# A Minibinder for the Putative Pre-16S rRNA Nuclease of Helicobacter

The target was the putative pre-16S rRNA nuclease of Helicobacter, and the sequence used may represent one domain of it. Enzymes of this family are thought to help trim the precursor of 16S ribosomal RNA. All structures and binding effects described here were computed, not measured.

Target sequence: MQSILALDIGLKRIGIAKSIHNIPIPLPPILRKNRNQAAKEVSQVICDSKIQTLIVGIPKESETAAEMERRIKHFVALLEIPDNIKIHFVDESFSSFEALQRMQGSKKSKKKDGTLDSLAAMIILERFLMSQK

The binding site combined three kinds of surface. A strand region supplied Lys18, Ile20, Ile23, Pro24, Ile25 and Pro26, with His21 and Asn22 in the loop between. A proline-rich loop followed at Leu27, Pro28 and Pro29. Helical residues, among them Met103, Lys108, Thr115, Ser118, Leu119 and Met122, formed the rest, together with the loop residues Gly105, Ser106, Lys111 and Asp113. The site was therefore largely hydrophobic, with lysines around it, including Lys50.

The binder was a minibinder of 78 residues, whose two long helices faced the target.

Starting design: QEEEEDDEAERLFRLIFKRLKKKFERMIREFLEMLESGKGSAEKIEKIAEELRDFRDDLVSFAKWVRRFMEDEDDDDE

In the starting model, helix 1 of the binder placed Arg19 and Leu20 against target Ile23, and Lys23 against His21. Helix 2 carried Asp54 and Asp58, which formed salt bridges with target Lys50 and Lys18. It also carried Phe55, Phe62, Trp65, Arg68 and Phe69, which covered the strands, the prolines and the helical surface. Each mutant below is compared with the parent, meaning the best design up to that point. The starting design was the first parent.

## 1. Mutant A9K/K23L/E71Q

Two substitutions lay in helix 1 (A9K, K23L) and one in the loop after helix 2 (E71Q). With all three made, the binder was predicted to bind the target much worse. In the parent, Lys23 touched only target His21, whereas Leu23 reached Ile20, His21, Ile23 and Ile25. Residue 9 made only marginal contact before and after, and residue 71 lost its backbone hydrogen bond to Lys111. The binder also shifted on the target: Leu20 left Ile23 and Phe55 left Ile20, while Arg19 gained a salt bridge with Glu126. The added hydrophobic contact at position 23 presumably did not repay this rearrangement, but the three substitutions cannot be separated. The starting design remained the parent.

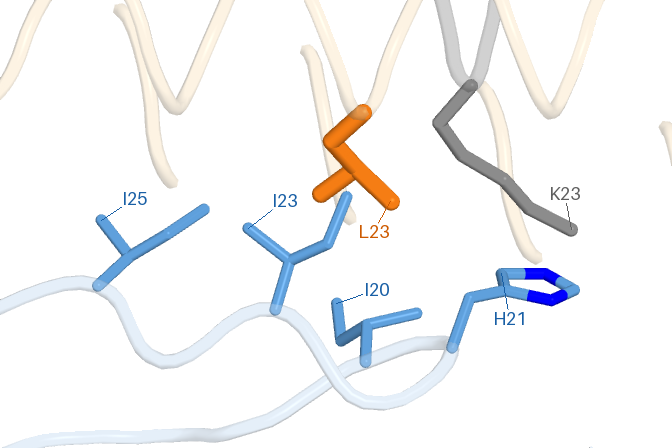
Close-up of the K23L substitution, with the old side chain in gray, the new one in orange and target residues Ile20, His21, Ile23 and Ile25 in blue. Throughout, dashed lines are the polar contacts of just the one model drawn; the text follows the consensus of the predictions, so the two can differ.

## 2. Mutant E5K/R19Q/D76F

Here E5K and R19Q altered helix 1, and D76F altered the C-terminal loop. For this variant, the predicted strength of binding persisted at about the parent's level. Glu5 had rested against target Gly105 and Ser106, and Lys5 kept only a faint contact there. Gln19 still covered Ile23, as Arg19 had. Phe76 gained contact with Asp113, where Asp76 had touched nothing steadily. That the contact with Ile23 survived the loss of the arginine's charge suggests that the charge mattered little, although a small effect could be hidden by the other two changes. The parent was unchanged.

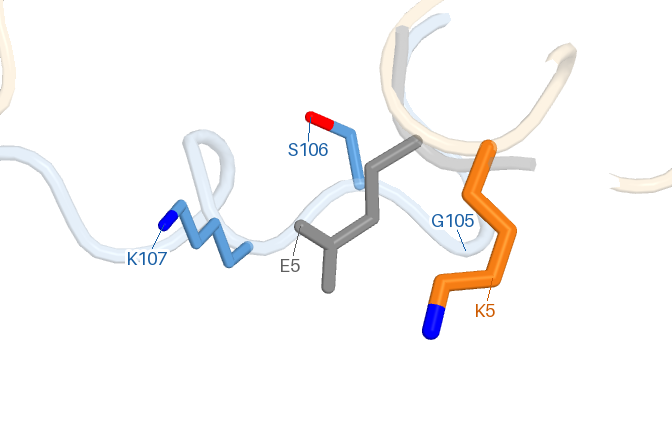
Close-up of the E5K substitution near target residues Gly105, Ser106 and Lys107.

## 3. Mutant I16K

Residue 16 lies in helix 1, where Ile16 sat at the edge of contact with target Ile25, Pro26 and Met122. Judged against the parent, I16K conferred greatly diminished predicted binding to the target. The model could not place the mutant reliably, so no new contacts can be described. A likely reason is that lysine brought a positive charge to a hydrophobic part of the site. The starting design was again retained.

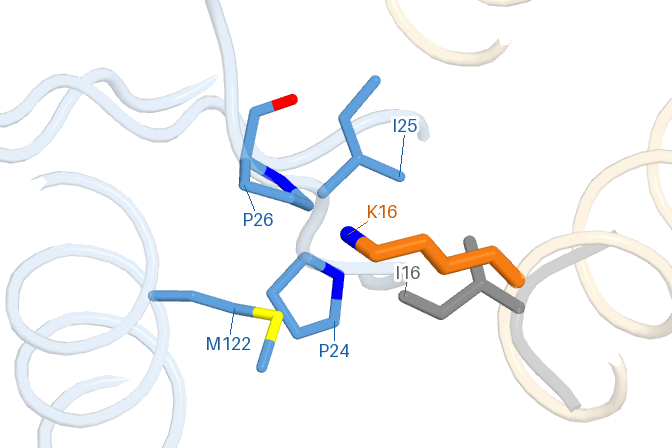
Close-up of the I16K substitution, with the variant laid onto the earlier design's pose, near target residues Pro24, Ile25, Pro26 and Met122.

## 4. Mutant K23A

This single substitution returned to position 23 in helix 1, replacing lysine with alanine. In comparison to the parent, the binder carrying K23A showed a predicted gain in affinity for the target. Ala23 still touched target His21, as Lys23 had. Around it, Met27 and Phe55 of the binder now also reached His21, and Ile16 reached Ile25. Phe69 lost its backbone hydrogen bond to Lys111. The small, uncharged side chain may have left room for these hydrophobic neighbours to close in. K23A was carried forward, and this mutant became the new parent.

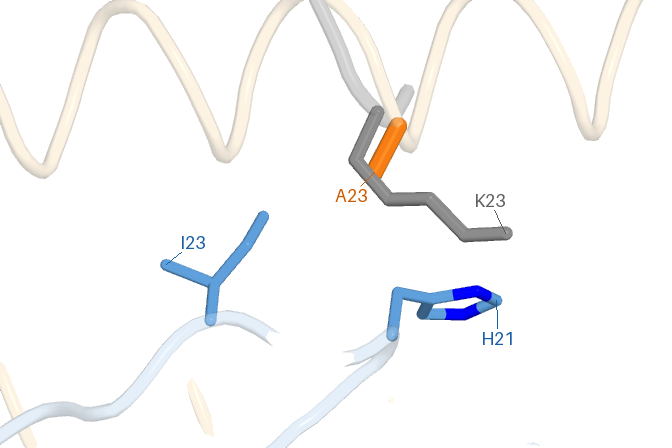
Close-up of the K23A substitution near target residues His21 and Ile23.

## 5. Mutant R68N

Residue 68 lies near the end of helix 2. Carrying R68N, the binder was probably about as strong as the parent, and no different in any clear way. Arg68 had lain against target Pro29, Asp113 and Thr115, and its backbone had bonded to Lys111. Asn68 kept only the backbone hydrogen bond. Elsewhere, Lys64 of the binder gained contact with Pro28, while Ile16 lost Ile25 and Glu71 lost its backbone bond to Lys111. The shorter side chain gave up much contact at little predicted cost, which suggests that the arginine side chain had contributed little. The K23A mutant remained the parent.

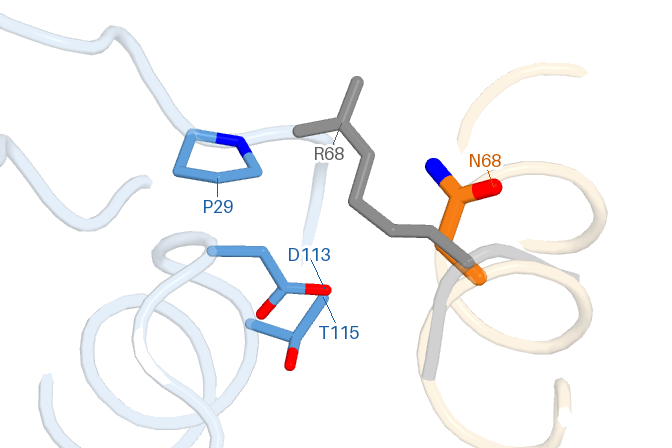
Close-up of the R68N substitution near target residues Pro29, Asp113 and Thr115.

## 6. Mutant E5N/E8L/F69W

E5N and E8L lay in helix 1, and F69W lay at the end of helix 2. With these substitutions, the binder was predicted to bind the target about equally well. Asn5 lost the contact Glu5 had made with target Ser106, but Leu8 gained Arg102 and Met103, which Glu8 had hardly approached. Trp69 kept Lys108, Lys111 and Thr115, gave up Met103, and formed a backbone hydrogen bond to Lys108. Tryptophan, like phenylalanine, is a large aromatic residue, which may be why it was accommodated. Opposing effects among the three cannot be excluded. The parent stood.

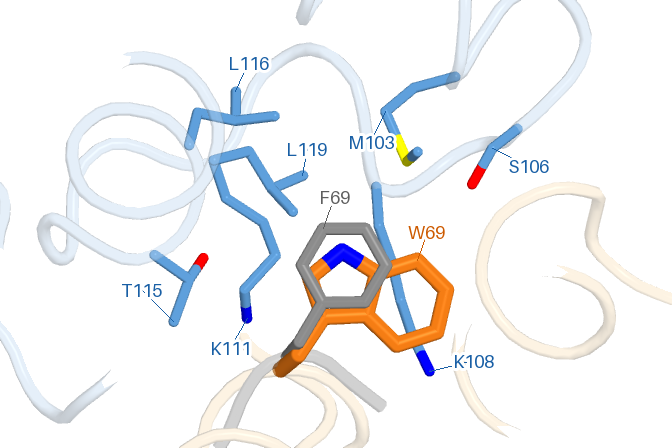
Close-up of the F69W substitution near target residues Met103, Ser106, Lys108, Lys111, Thr115, Leu116 and Leu119.

## 7. Mutant D54S/F55Y/D58Q

All three substitutions fell in the stretch of helix 2 that faced the strands. For this variant, the predicted strength of binding shrank greatly. In the parent, Asp54 and Asp58 formed salt bridges with target Lys50 and Lys18, and Phe55 lay against Ile20 and His21. The mutant had no reliable placement, so its contacts remain unknown. Serine and glutamine are both uncharged, and losing two negative charges opposite two lysines is a plausible cause. The share of each substitution could not be assigned. The parent was kept.

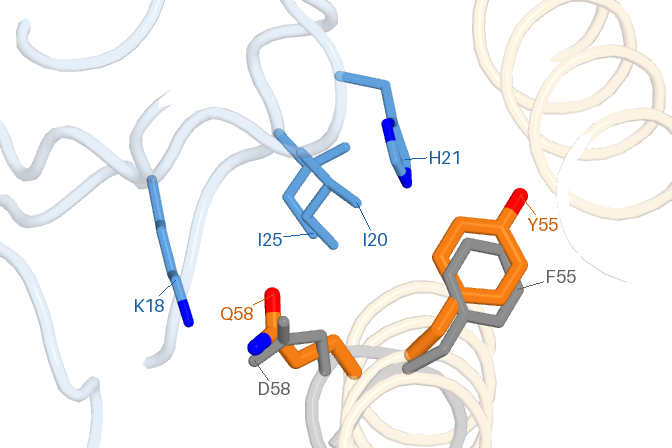
Close-up of the F55Y and D58Q substitutions near target residues Lys18, Ile20, His21 and Ile25.

## 8. Mutant F55Y

This mutant tested one of the previous substitutions alone. Judged against the parent, F55Y conferred diminished predicted binding to the target. Tyr55 touched the same target residues as Phe55, namely Ile20 and His21. The recorded losses lay elsewhere: Glu50 lost its salt bridge with Lys50, and Arg68 lost Pro29. Tyrosine differs from phenylalanine by one hydroxyl group, and this added polarity may have suited the hydrophobic surroundings poorly. F55Y was not carried forward.

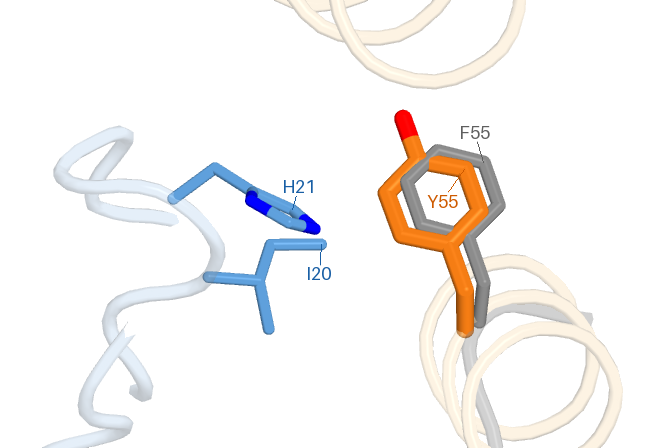
Close-up of the F55Y substitution near target residues Ile20 and His21.

## 9. Mutant E2K

Residue 2 lies at the very start of helix 1. In comparison to the parent, the binder carrying E2K showed essentially no change in predicted affinity for the target. Neither Glu2 nor Lys2 made a steady contact with the target. Even a reversal of charge appeared to matter little here, presumably because the side chain lay outside the interface. The parent was unchanged.

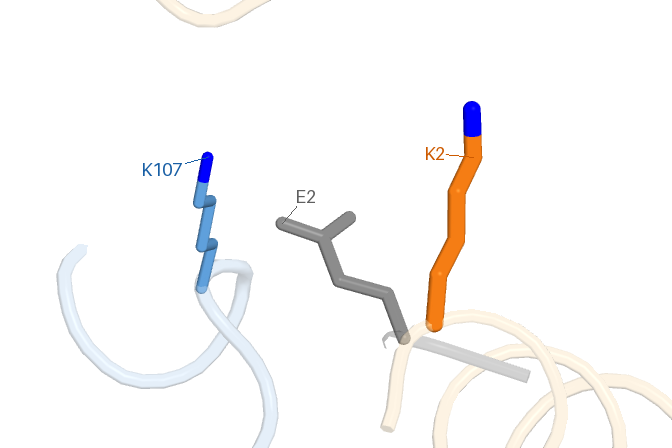
Close-up of the E2K substitution near target residue Lys107.

## 10. Mutant E4D/D6E/E73R

E4D and D6E were conservative changes in helix 1, while E73R reversed a charge in the C-terminal loop. Carrying the three, the binder was probably little different from the parent. Residues 4 and 73 had no steady contact before or after, and the marginal approach of Asp6 to target Lys108 was lost in Glu6. Nearby, Leu12 gained Met103, while Phe69 lost Lys111 and Met70 lost Lys108. The small effect fits the peripheral position of the altered side chains. The parent stayed in place.

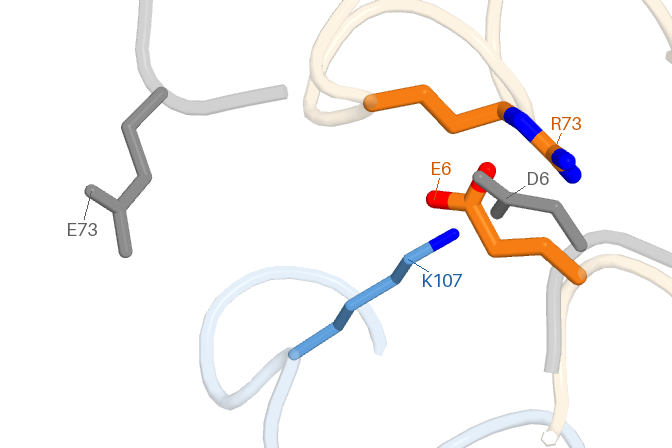
Close-up of the D6E and E73R substitutions, with the old binder laid onto the new pose, near target residue Lys107.

## 11. Mutant E5R

Position 5, in helix 1, was here changed on its own. With E5R made, the binder was predicted to bind the target about equally well. Glu5 had touched target Ser106, and Arg5 touched both Gly105 and Ser106. The longer side chain thus gained a little contact, and the charge was reversed, without a clear effect. This suggests that the position made no strong demand on charge. The parent was retained.

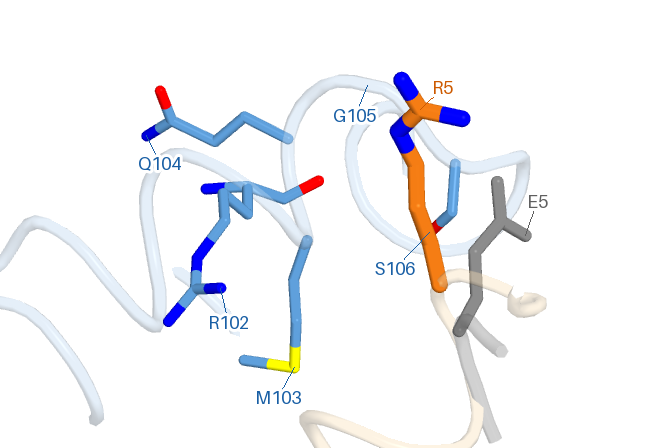
Close-up of the E5R substitution near target residues Arg102, Met103, Gln104, Gly105 and Ser106.

## 12. Mutant D6N

D6N removed a negative charge near the start of helix 1. For this variant, the predicted strength of binding persisted, close to that of the parent. Asp6 had come only marginally near target Lys108, and Asn6 had no steady contact. Any attraction between the aspartate and the lysine was therefore probably weak. The parent was again the K23A mutant.

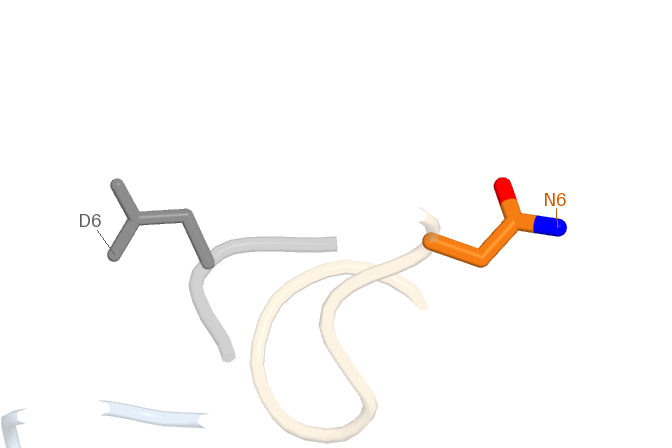
Close-up of the D6N substitution, with the old binder laid onto the new pose and no target residue close enough to be drawn.

## 13. Mutant I16L/A23D/F55M

I16L and A23D lay in helix 1, and F55M lay opposite them in helix 2. Judged against the parent, the combination conferred greatly diminished predicted binding to the target. Leu16 touched Ile20 as well as Ile25, and Asp23 formed a hydrogen bond with His21 while remaining in contact with it. Met55, however, kept His21 but lost Ile20. Leu20 also left Ile23, Met27 left His21, and Asp54 no longer lay against Lys50. The charge of Asp23 and the loss of the aromatic ring at position 55 are both plausible causes, but the mutant does not separate them. None of the three was adopted.

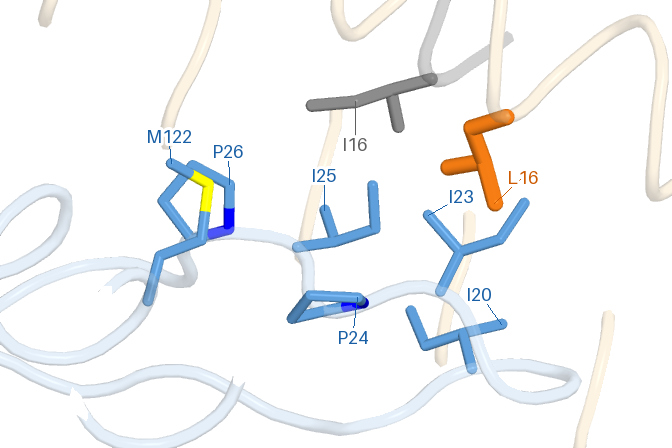
Close-up of the I16L substitution near target residues Ile20, Ile23, Pro24, Ile25, Pro26 and Met122.

## 14. Mutant E5D/L12F/D54T

This mutant combined two helix 1 substitutions, E5D and L12F, with D54T in helix 2. In comparison to the parent, the binder carrying them showed about the same predicted affinity for the target. Asp5 lost Ser106, and Thr54 lost the salt bridge with Lys50, keeping only slight contact with Lys18 and Lys50. Phe12 gained Arg102, Met103 and Met122, where Leu12 had made only glancing contact with Met103 and Leu119. The larger hydrophobic surface of Phe12 may have offset the lost salt bridge, but this was not isolated. The parent did not change.

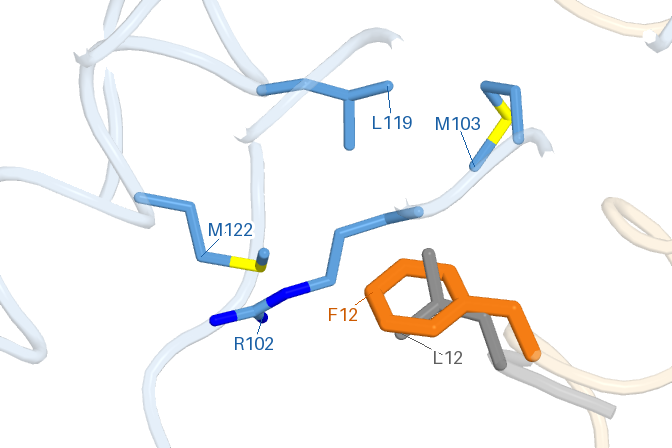
Close-up of the L12F substitution near target residues Arg102, Met103, Leu119 and Met122.

## 15. Mutant D72R

Residue 72 lies in the loop following helix 2. Carrying D72R, the binder was probably not appreciably different from the parent. Asp72 had only grazed target Lys108, while Arg72 brought a positive charge close to Lys107. Like charges repel, yet little effect was predicted, perhaps because the loop side chain was loosely engaged. The parent was kept.

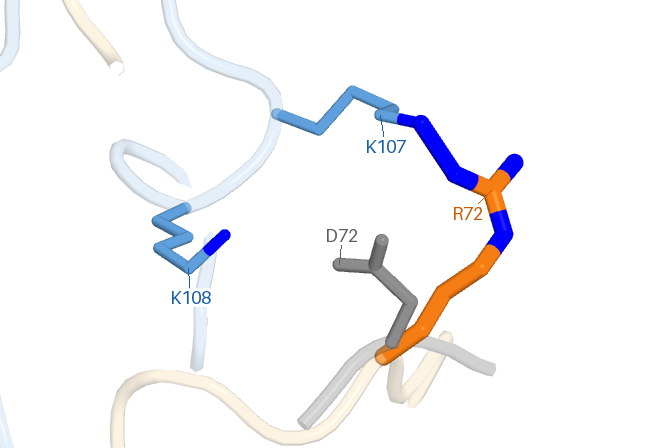
Close-up of the D72R substitution near target residues Lys107 and Lys108.

## 16. Mutant E2Y

The first turn of helix 1 was altered again, this time from glutamate to a large aromatic residue. With E2Y made, the binder was predicted to bind the target about as well as the parent. Tyr2, like Glu2, found no steady contact. The added size and aromaticity probably had nothing to act upon. The parent remained as before.

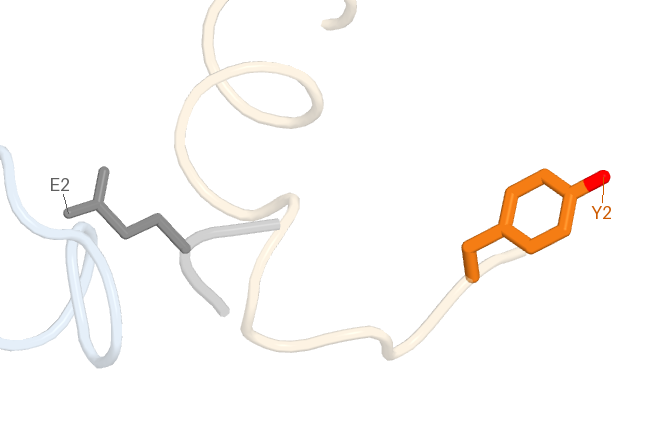
Close-up of the E2Y substitution, with the old binder laid onto the new pose and no target residue close enough to be drawn.

## 17. Mutant E5A/E8M/I16F

All three substitutions lay along helix 1. For this variant, the predicted strength of binding shrank greatly. Ala5 lost target Ser106, Met8 gained Met103 and Thr115, and Phe16 still touched Ile25. The binder nevertheless shifted: Leu20 lost Ile23 and Ile25, and Ala23 lost His21, while Arg11, Leu12 and Leu15 found new contacts on the helical surface. The greater bulk of phenylalanine at position 16 may have forced the shift, although the other two substitutions cannot be ruled out. The parent was retained.

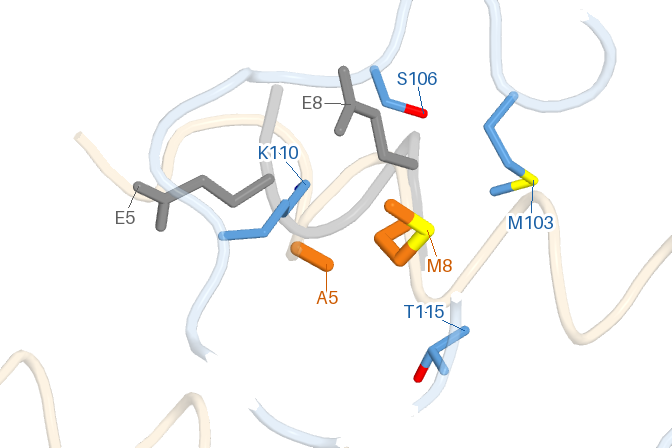
Close-up of the E5A and E8M substitutions, with the old binder laid onto the new pose, near target residues Met103, Ser106, Lys110 and Thr115.

## 18. Mutant D6N/W65F/R68M

D6N was combined here with two substitutions in helix 2, W65F and R68M. Judged against the parent, the combination conferred improved predicted binding to the target. Phe65 kept every residue Trp65 had touched, from Pro26, Leu27 and Pro28 to Thr115, Ser118 and Leu119, but lost the side chain's hydrogen bond to the backbone of Thr115. Met68 kept Pro29, Thr115 and the backbone hydrogen bond to Lys111, and exchanged Asp113 for Pro28. Asn6 remained marginal. An uncharged, hydrophobic side chain at position 68 may suit the prolines better than arginine. D6N alone had made little difference, so the gain probably involved W65F, R68M or both. All three were carried forward.

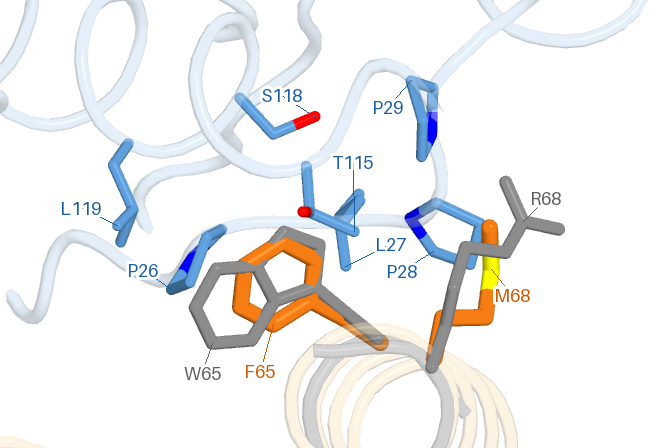
Close-up of the W65F and R68M substitutions near target residues Pro26, Leu27, Pro28, Pro29, Thr115, Ser118 and Leu119.

## The final design

This last mutant was the best design overall. It carried K23A, D6N, W65F and R68M, and was predicted to bind far better than the starting design.

Final design: QEEEENDEAERLFRLIFKRLKKAFERMIREFLEMLESGKGSAEKIEKIAEELRDFRDDLVSFAKFVRMFMEDEDDDDE

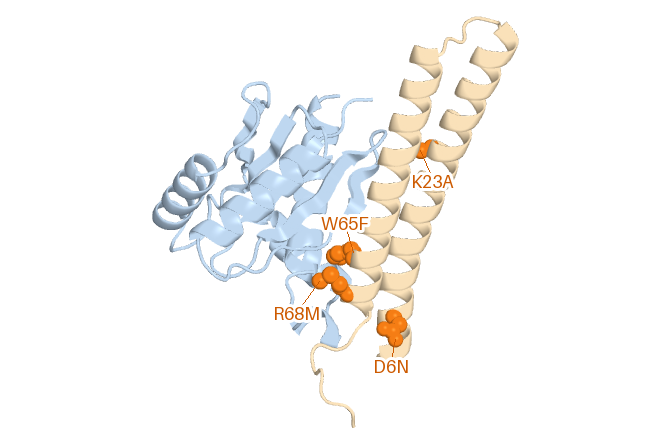
The whole final complex, with the target in pale blue, the binder in pale orange and the side chains that differ from the start shown as orange spheres.

## What this target wants from a binder

The predictions favored a hydrophobic core flanked by negative charge. On helix 2, position 55 favored phenylalanine against target Ile20 and His21: tyrosine alone was worse, and methionine appeared only in a much weaker combination. Position 65 favored a large aromatic residue over the prolines and Leu119, and phenylalanine served at least as part of an improved combination. Position 68 tolerated asparagine, while methionine belonged to the better design. Position 69 accepted either phenylalanine or tryptophan, the latter only as tested in company.

On helix 1, position 16 favored isoleucine. Lysine there was strongly unfavorable by itself, and leucine and phenylalanine occurred only in poor combinations. Position 23 favored small, neutral alanine beside His21; leucine and aspartate both appeared in much weaker mutants, though never alone. Leu20, Met27 and Phe62 also contributed hydrophobic contacts in the final model, but were never varied.

Asp54 and Asp58 matched Lys50 and Lys18 in charge. Removing both, together with F55Y, was costly, yet D54T was tolerated alongside other changes. Keeping the pair is therefore the cautious choice, with Asp58 still untested alone. Positions 2, 5 and 6 were permissive, and changes in the C-terminal loop at 72 and 73 had little predicted effect, so these sites offer freedom more than affinity.

The main things to avoid are charge at position 16, added polarity at position 55, and substitutions that gain local contacts while shifting the whole binder. Several mutants gained contacts and were still predicted to bind less well, so the number of contacts alone was a poor guide.